The surface that this binder covered on dihydrofolate reductase from Marinococcus was built from short helical stretches and the loops around them. Leucines and a phenylalanine made an oily centre, with prolines and polar side chains around the rim. The binder was a 67-residue minibinder with three helices. Every structure and outcome here came from computational prediction, and none was confirmed by experiment.

Target sequence: MIAFVAAVANDRVIGYRNDLPWHLPADLKHFQKVTKHGTVIMGRRTFESMNGPLPYRTNVVITGNTDWSHEGAQVVHDIEEIRRLAGEEKLYYVIGGSGVFTELLPDASYMYLTHIDADVPGDTYFPEWNESEWEIAEKEEGPVDEKNKHPHRYVTYRRKNNS

Starting binder: QDEEAKEFAEEILEMLEELAEENKDNEEIYKEIQELIKELKKALDEGEYRRVLRRFYLKYLALKDQQ

Co-folded model of the target and the binder:
């Protein structure tokens, strides 16, 4: 099964200049909790924005560049290899970027989205999805405090009718 | 704000230094933490405070979870 993991600000913003355009440490704790010990799948730009592999996880990088490699990353050049993972019982976490989310949206069974109430600059966006195909399985308010000033919520979406 | 990001970056550095001390006897983990400290100090010297969450805090959280 394929699950998306993303934090999304107003207007579906997910990035700006290869970084997060918000300061929200609580979301990164939530991201770690969701993805720890799993397999994370991402595009090359997302991988490079994190300065190497996420520790204690299988890191899979999708790139069309056949000469690209990195120690600590498994490289995939054919996105069809990733689409086939949708049929497995194991959960694989797709963590971006925008192009990877767009390509794999038809194959995703879950979305772990953090919705952030913030108006921020963006050059990278989460794809629009058909809300009629998805249901909210879980929703939780994130903490708002001195270190986490943006109101936010963690929403688990499940694709309808295909369990 | 840049000031909020700078303050948090300095806090991460303190957390990484504490984590390194806690792991002095594990050479592999200690070395990994020391590389992160070196990279973070370089980023702070260059004024790159906004990159800290993705580049350093996630790695700190992952390393902390191994205890």

The binder's third helix made most of the contacts, laying Leu53, Tyr57, Leu58 and Leu61 around the target's Leu28. Its first helix reached the target's His23, Pro25 and Lys147, while Glu39, on the second, hydrogen-bonded to the target's Asn51. This design was the first running best, and each trial was made from, and compared with, the running best of the moment.

## Trial 1: Arg55His and Gln66Lys

Arg55His and Gln66Lys, both on the third helix, reduced predicted binding. His55 added hydrogen bonds to the backbone of the target's Met50 and Asn51, and Lys66 stayed against the target's Tyr56. But the binder's Glu39 lost its hydrogen bond and Leu53 left the target's His23 and Pro25, which may have outweighed the gains.

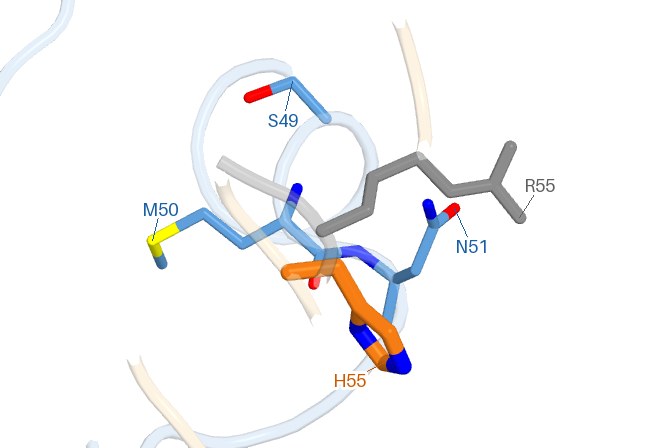
Arg55His beside target Ser49, Met50 and Asn51, with the old side chain gray, the new one orange and target residues blue. The close-ups each come from a single predicted structure, whose polar contacts are dashed; a bond that most other predictions lack is treated as absent in the text.

## Trial 2: Leu58Met

Leu58Met was computed to be strongly unfavorable. Methionine met the same hydrophobic patch as leucine, the target's Leu28, Phe31 and Leu54, yet the binder's Glu39 and Leu53 both lost contacts. Perhaps the branched leucine seated the helix in a way that a flexible, unbranched chain could not.

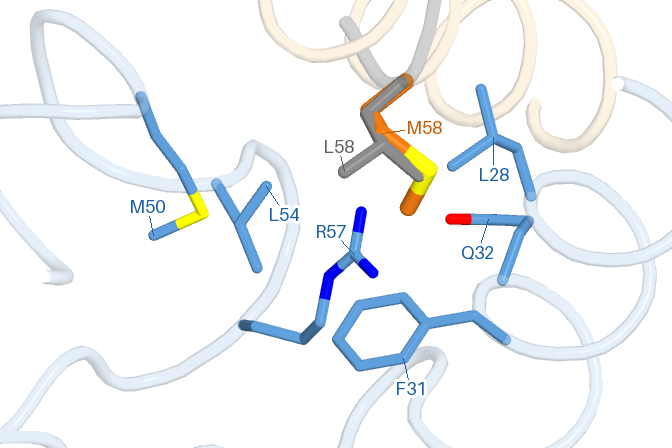
Leu58Met among target Leu28, Phe31 and Leu54.

## Trial 3: Leu61Gln and Leu63Ile

Together, Leu61Gln and Leu63Ile were predicted to impair binding severely. Leu61 had rested on the target's Leu28, Lys29 and Gln32, and Leu63 on its Tyr56. The variant could not be placed reliably, so the cost of a polar glutamine beside the oily centre was only a possible explanation.

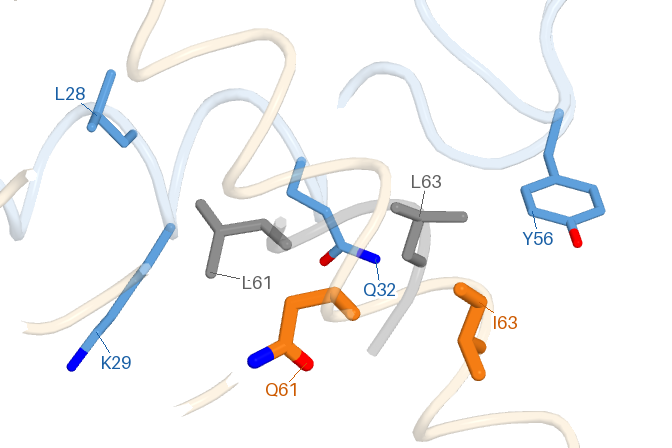
Leu61Gln and Leu63Ile with target Leu28, Lys29, Gln32 and Tyr56.

## Trial 4: Glu4Ile and Ala5Arg

On the first helix, Glu4Ile with Ala5Arg greatly reduced predicted binding. The binder shifted: position 4 traded the target's His23 for Leu28, and Glu39 lost its hydrogen bond. Arg5, replacing an alanine with no steady contact, only grazed the target's Ser49, Met50 and Asn51.

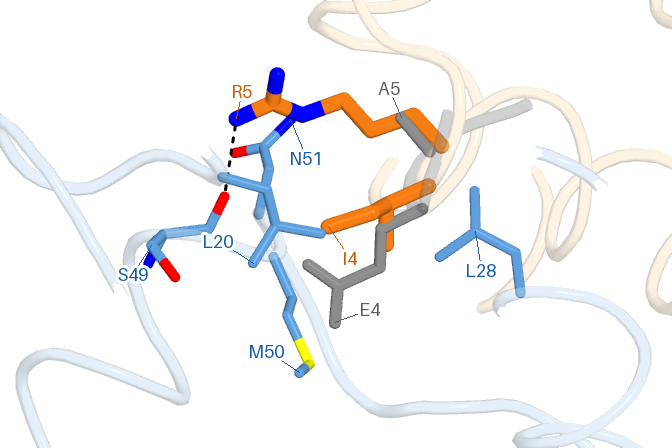
Glu4Ile and Ala5Arg near target Leu28, Ser49, Met50 and Asn51, with the old binder laid onto the new pose.

## Trial 5: Glu4Lys and Leu58Asn

The pairing of Glu4Lys and Leu58Asn was computed to be highly unfavorable, and no dependable pose emerged. One mutation reversed a charge beside the target's His23, and the other put a polar amide where leucine had met the hydrophobic patch. Either could have been responsible.

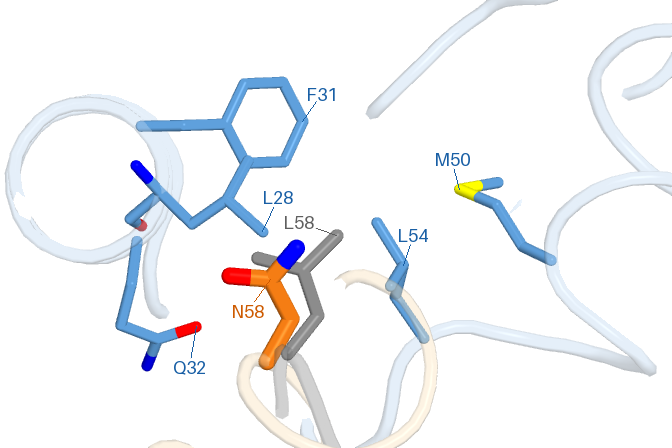
Leu58Asn near target Leu28, Phe31 and Leu54, with the variant laid onto the earlier design's pose.

## Trial 6: Arg54Leu

Predicted binding fell sharply with Arg54Leu. On the third helix, arginine had lain against the target's Leu20 and hydrogen-bonded to its Ser49. Leucine offered less reach and no side-chain hydrogen bond, which may be why the binder's placement became uncertain.

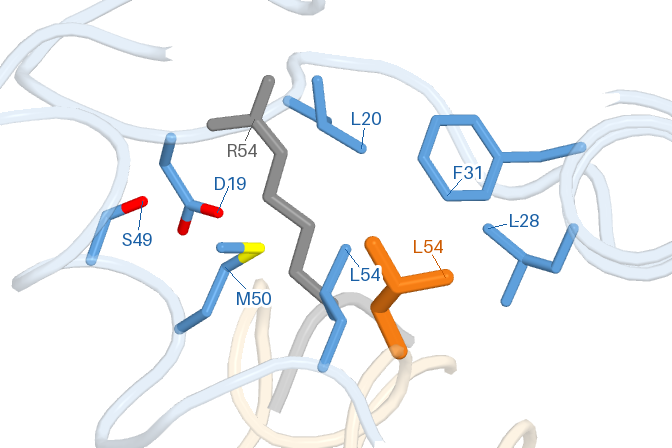
Arg54Leu with target Asp19, Leu20, Ser49 and Met50.

## Trial 7: Lys59Glu and Ala62Leu

Lys59Glu plus Ala62Leu was predicted to impair binding greatly. Lys59 had bonded to the backbone of the target's Asn51, and both original residues had touched its Pro55. Glutamate could not donate that bond, and leucine may have crowded the proline, but there was no trustworthy pose to check either idea.

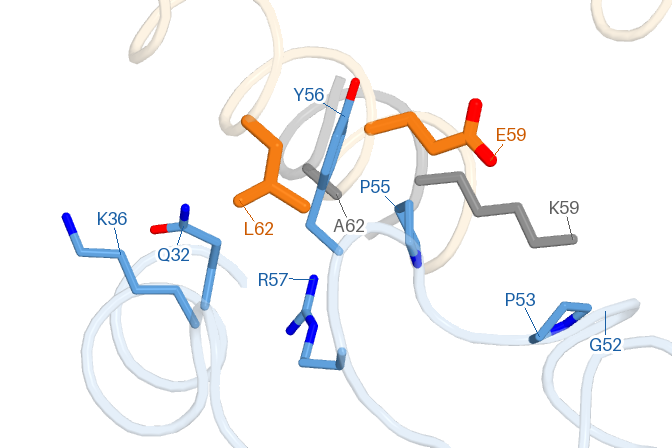
Lys59Glu and Ala62Leu near target Gly52, Pro53, Pro55 and Tyr56.

## Trial 8: Leu58Tyr

Leu58Tyr reduced predicted binding by a wide margin. The ring kept leucine's partners and also reached the target's Gln32 and Pro55. As with methionine, however, the binder's Glu39 and Leu53 lost contacts, suggesting that a different shape here disturbed the fit elsewhere.

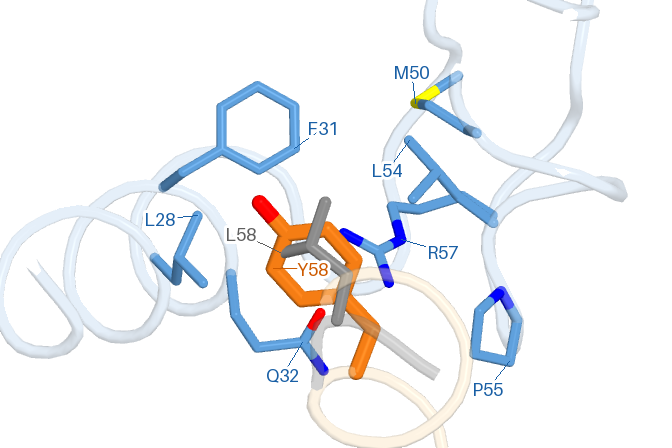
Leu58Tyr among target Leu28, Phe31, Gln32, Leu54 and Pro55.

## Trial 9: Leu53Phe and Gln66Tyr

Leu53Phe and Gln66Tyr, at opposite ends of the third helix, were computed to be unfavorable. Phe53 still lay on the target's His23, Pro25 and Leu28, and Tyr66 on its Tyr56. The contacts did not explain the decline.

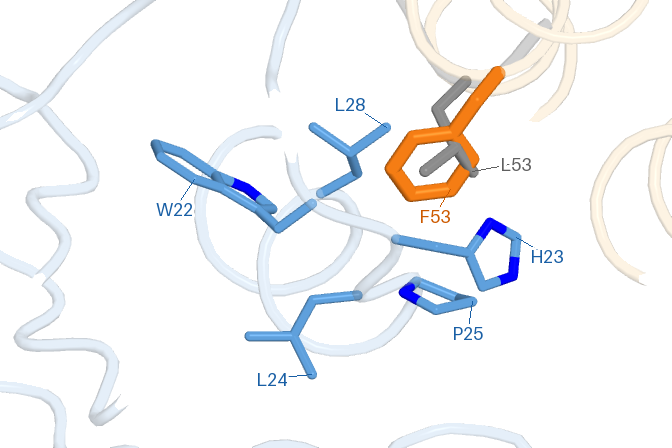
Leu53Phe beside target His23, Pro25 and Leu28.

## Trial 10: Phe8Tyr and Leu58Trp

With Phe8Tyr and Leu58Trp, predicted binding was much reduced, and the complex had no reliable arrangement. Phe8, on the first helix, had covered the target's His23 and Pro25. A poorly fitting tryptophan would agree with the earlier results at position 58, though its effect was not isolated.

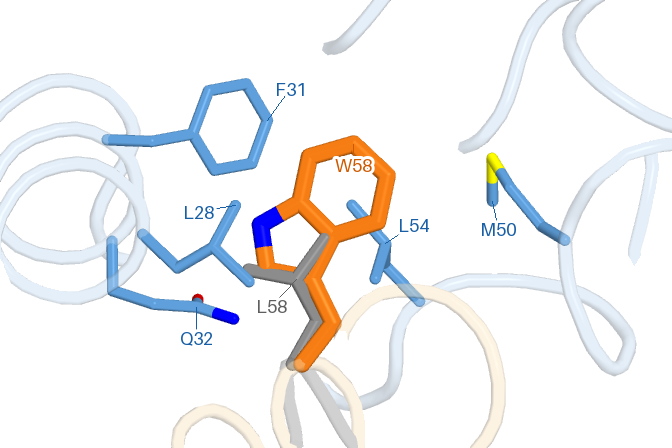
Leu58Trp with target Leu28, Phe31, Met50 and Leu54.

## Trial 11: Leu61Val

Leu61Val was predicted to impair binding heavily, leaving the pose unresolved. Valine remained hydrophobic, but it was shorter and less suited to a helix. It may have failed to span the target's Leu28, Lys29 and Gln32 as leucine had.

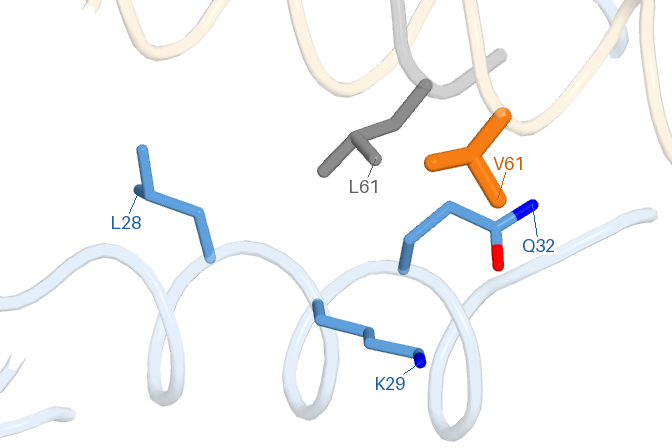
Leu61Val facing target Leu28, Lys29 and Gln32.

## Trial 12: Ala5Arg

Ala5Arg alone improved predicted binding. Where alanine had made no steady contact, the long arginine hydrogen-bonded to the backbone of the target's Leu20. The binder's Arg51 also gained a bond to the backbone of the target's Ser49, although Arg55 loosened against the target's Asn51. The loss in trial 4 therefore probably arose from Glu4Ile or the combination. Ala5Arg was carried forward in the new running best.

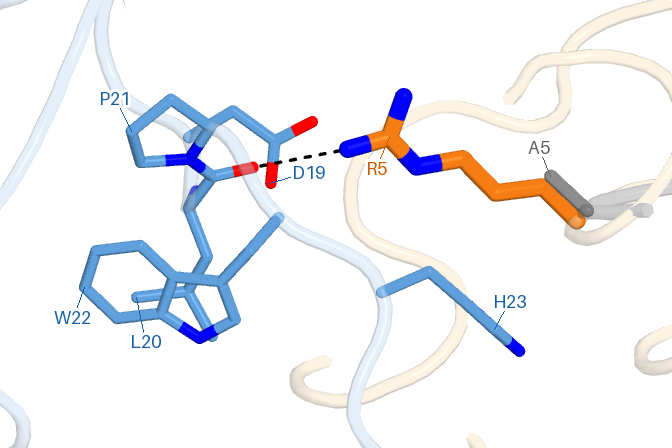
Ala5Arg beside target Asp19, Leu20, Trp22 and His23.

## Trial 13: Tyr57Phe

Tyr57Phe, which removed only a hydroxyl, was computed to be strongly unfavorable. The ring kept the target's Leu28 and Lys29 but lost its Pro25. The binder's Glu39 and Arg51 also lost hydrogen bonds to the target's Asn51 and Asp19, so the hydroxyl may have helped position the wider interface.

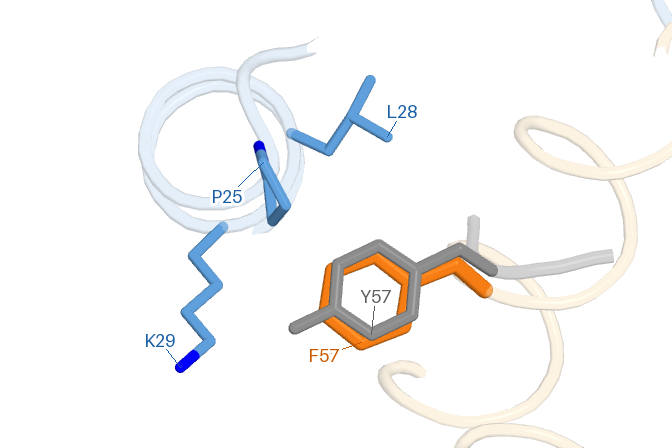
Tyr57Phe with target Pro25, Leu28 and Lys29.

## Trial 14: Tyr57Arg

Tyr57Arg cut predicted binding steeply, and no credible pose was found. Arginine removed the ring and brought positive charge to a site beside the target's Lys29. Taken with phenylalanine, it suggested that both the ring and the hydroxyl of tyrosine mattered.

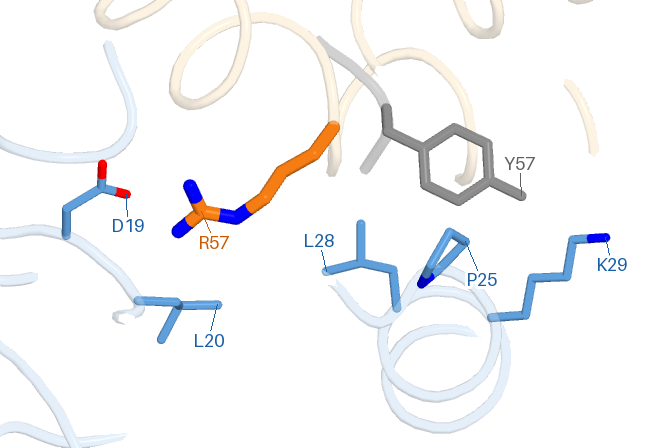
Tyr57Arg with target Asp19, Leu20, Pro25, Leu28 and Lys29.

## Trial 15: Arg54Met and Gln66Ala

Arg54Met combined with Gln66Ala was predicted to impair binding. Met54 preserved packing against the target's Leu20 and Met50, and Ala66 still touched its Tyr56. The target's Ser49, however, lost hydrogen bonds from binder positions 54 and 51. As in trial 6, arginine's polar tip seemed important.

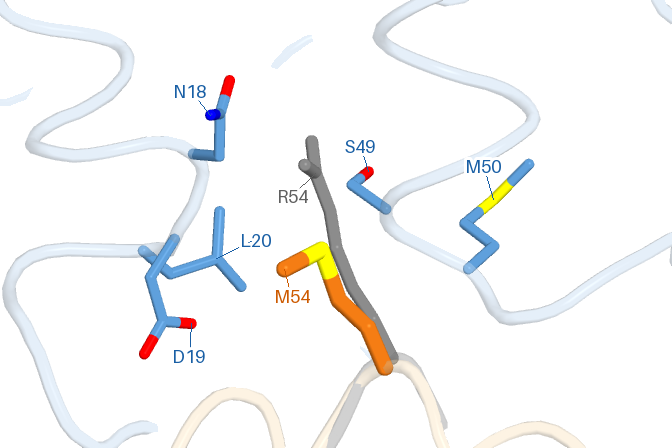
Arg54Met near target Leu20, Ser49 and Met50.

## Trial 16: Glu11Tyr and Arg55Glu

Predicted binding was reduced by Glu11Tyr and Arg55Glu. Tyr11 replaced a salt bridge to the target's Lys147 with simple packing. Glu55 gained a hydrogen bond to the target's Asn51, but the binder's Glu39 lost its own, and Arg51 let go of the target's Asp19. The new bond apparently did not repay those losses.

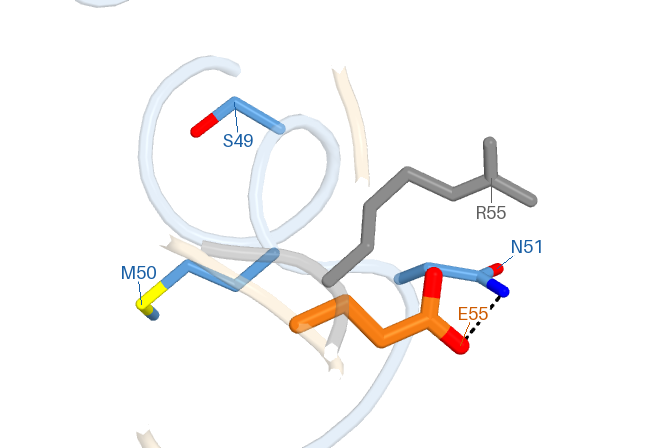
Arg55Glu beside target Ser49, Met50 and Asn51.

## Trial 17: Glu4His and Ala62Gly

Glu4His with Ala62Gly was computed to be unfavorable. His4 kept the target's His23 and added a hydrogen bond to its Lys149, while Gly62 only brushed the target's Pro55, where alanine had sat. Lost packing and a more flexible helix may have been the cost, though the two mutations were not separated.

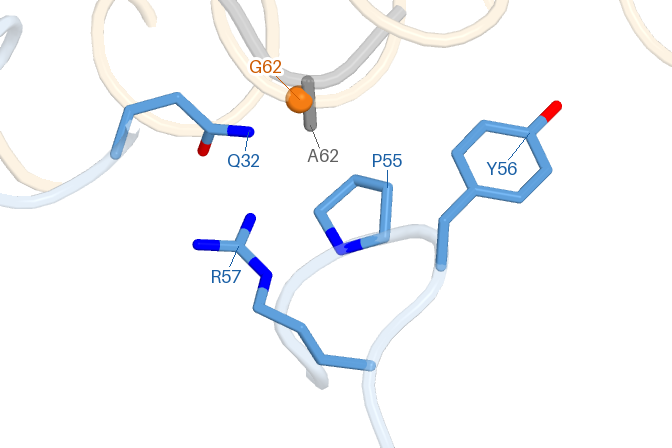
Ala62Gly near target Gln32, Pro55, Tyr56 and Arg57.

## Trial 18: Leu53Glu and Leu63Tyr

Leu53Glu and Leu63Tyr were predicted to improve binding. Glu53 exchanged packing on the target's His23, Pro25 and Leu28 for a hydrogen bond to His23. Tyr63 spread across the target's Pro55 as well as Tyr56, and the binder's Arg51 switched a hydrogen bond from the backbone of the target's Ser49 to that of Asn18. A polar partner for histidine and a ring against proline were both plausible gains, but neither could be credited alone. Both joined Ala5Arg in the running best.

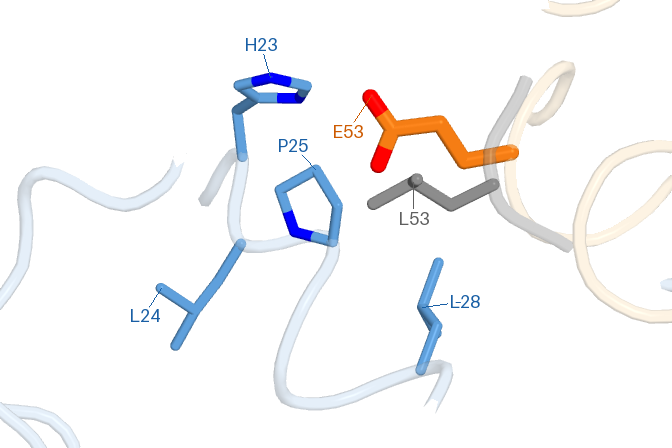
Leu53Glu beside target His23, Leu24, Pro25 and Leu28.

## Trial 19: Met15Gly and Arg55Gln

Met15Gly and Arg55Gln reduced predicted binding. Gln55 touched the target's Met50 and Asn51 just as arginine had, and position 15 made no steady contact before or after. The binder's Glu4 lost its packing with the target's Lys149, so glycine may have loosened the first helix, but the contacts gave little to go on.

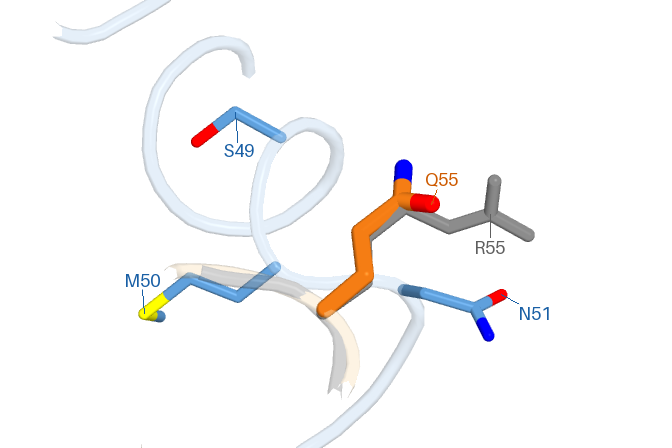
Arg55Gln with target Ser49, Met50 and Asn51.

## The overall best

The best design came from trial 18 and carried Ala5Arg, Leu53Glu and Leu63Tyr. Its predicted binding was greatly improved over the start, and its interface was modelled with confidence.

Final binder: QDEERKEFAEEILEMLEELAEENKDNEEIYKEIQELIKELKKALDEGEYRRVERRFYLKYLAYKDQQ

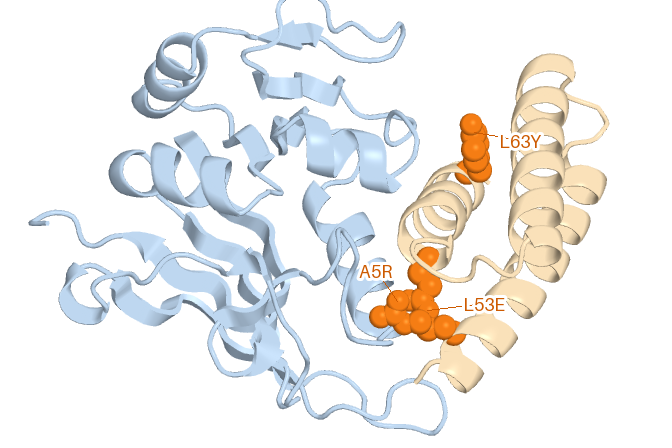
The whole final complex, with the target pale blue, the binder pale orange and side chains that differ from the start as orange spheres.

What did this target want from a binder? At the centre, the predictions favored the binder's Tyr57, Leu58 and Leu61, closely fitted around the target's Leu28. Beside them they favored Arg54, which could both lie along the target's Leu20 and bond to its Ser49.

At the rim, they favored arginine at binder position 5, which in the final design formed a salt bridge with the target's Asp19 and bonded to the backbone of its Leu20 and Trp22. The binder's polar Glu53 and aromatic Tyr63 were favored as a pair. Keeping its acidic Glu4 and Glu11, basic Arg55 and Lys59, and small Ala62 was supported only by paired mutations.

The predictions argued against even conservative swaps at the centre, hydrophobic replacements for Arg54 and, more tentatively, glycine in the helices. They also warned against buying new contacts with old ones, since the bond from the binder's Glu39 to the target's Asn51 disappeared repeatedly in variants computed to be unfavorable.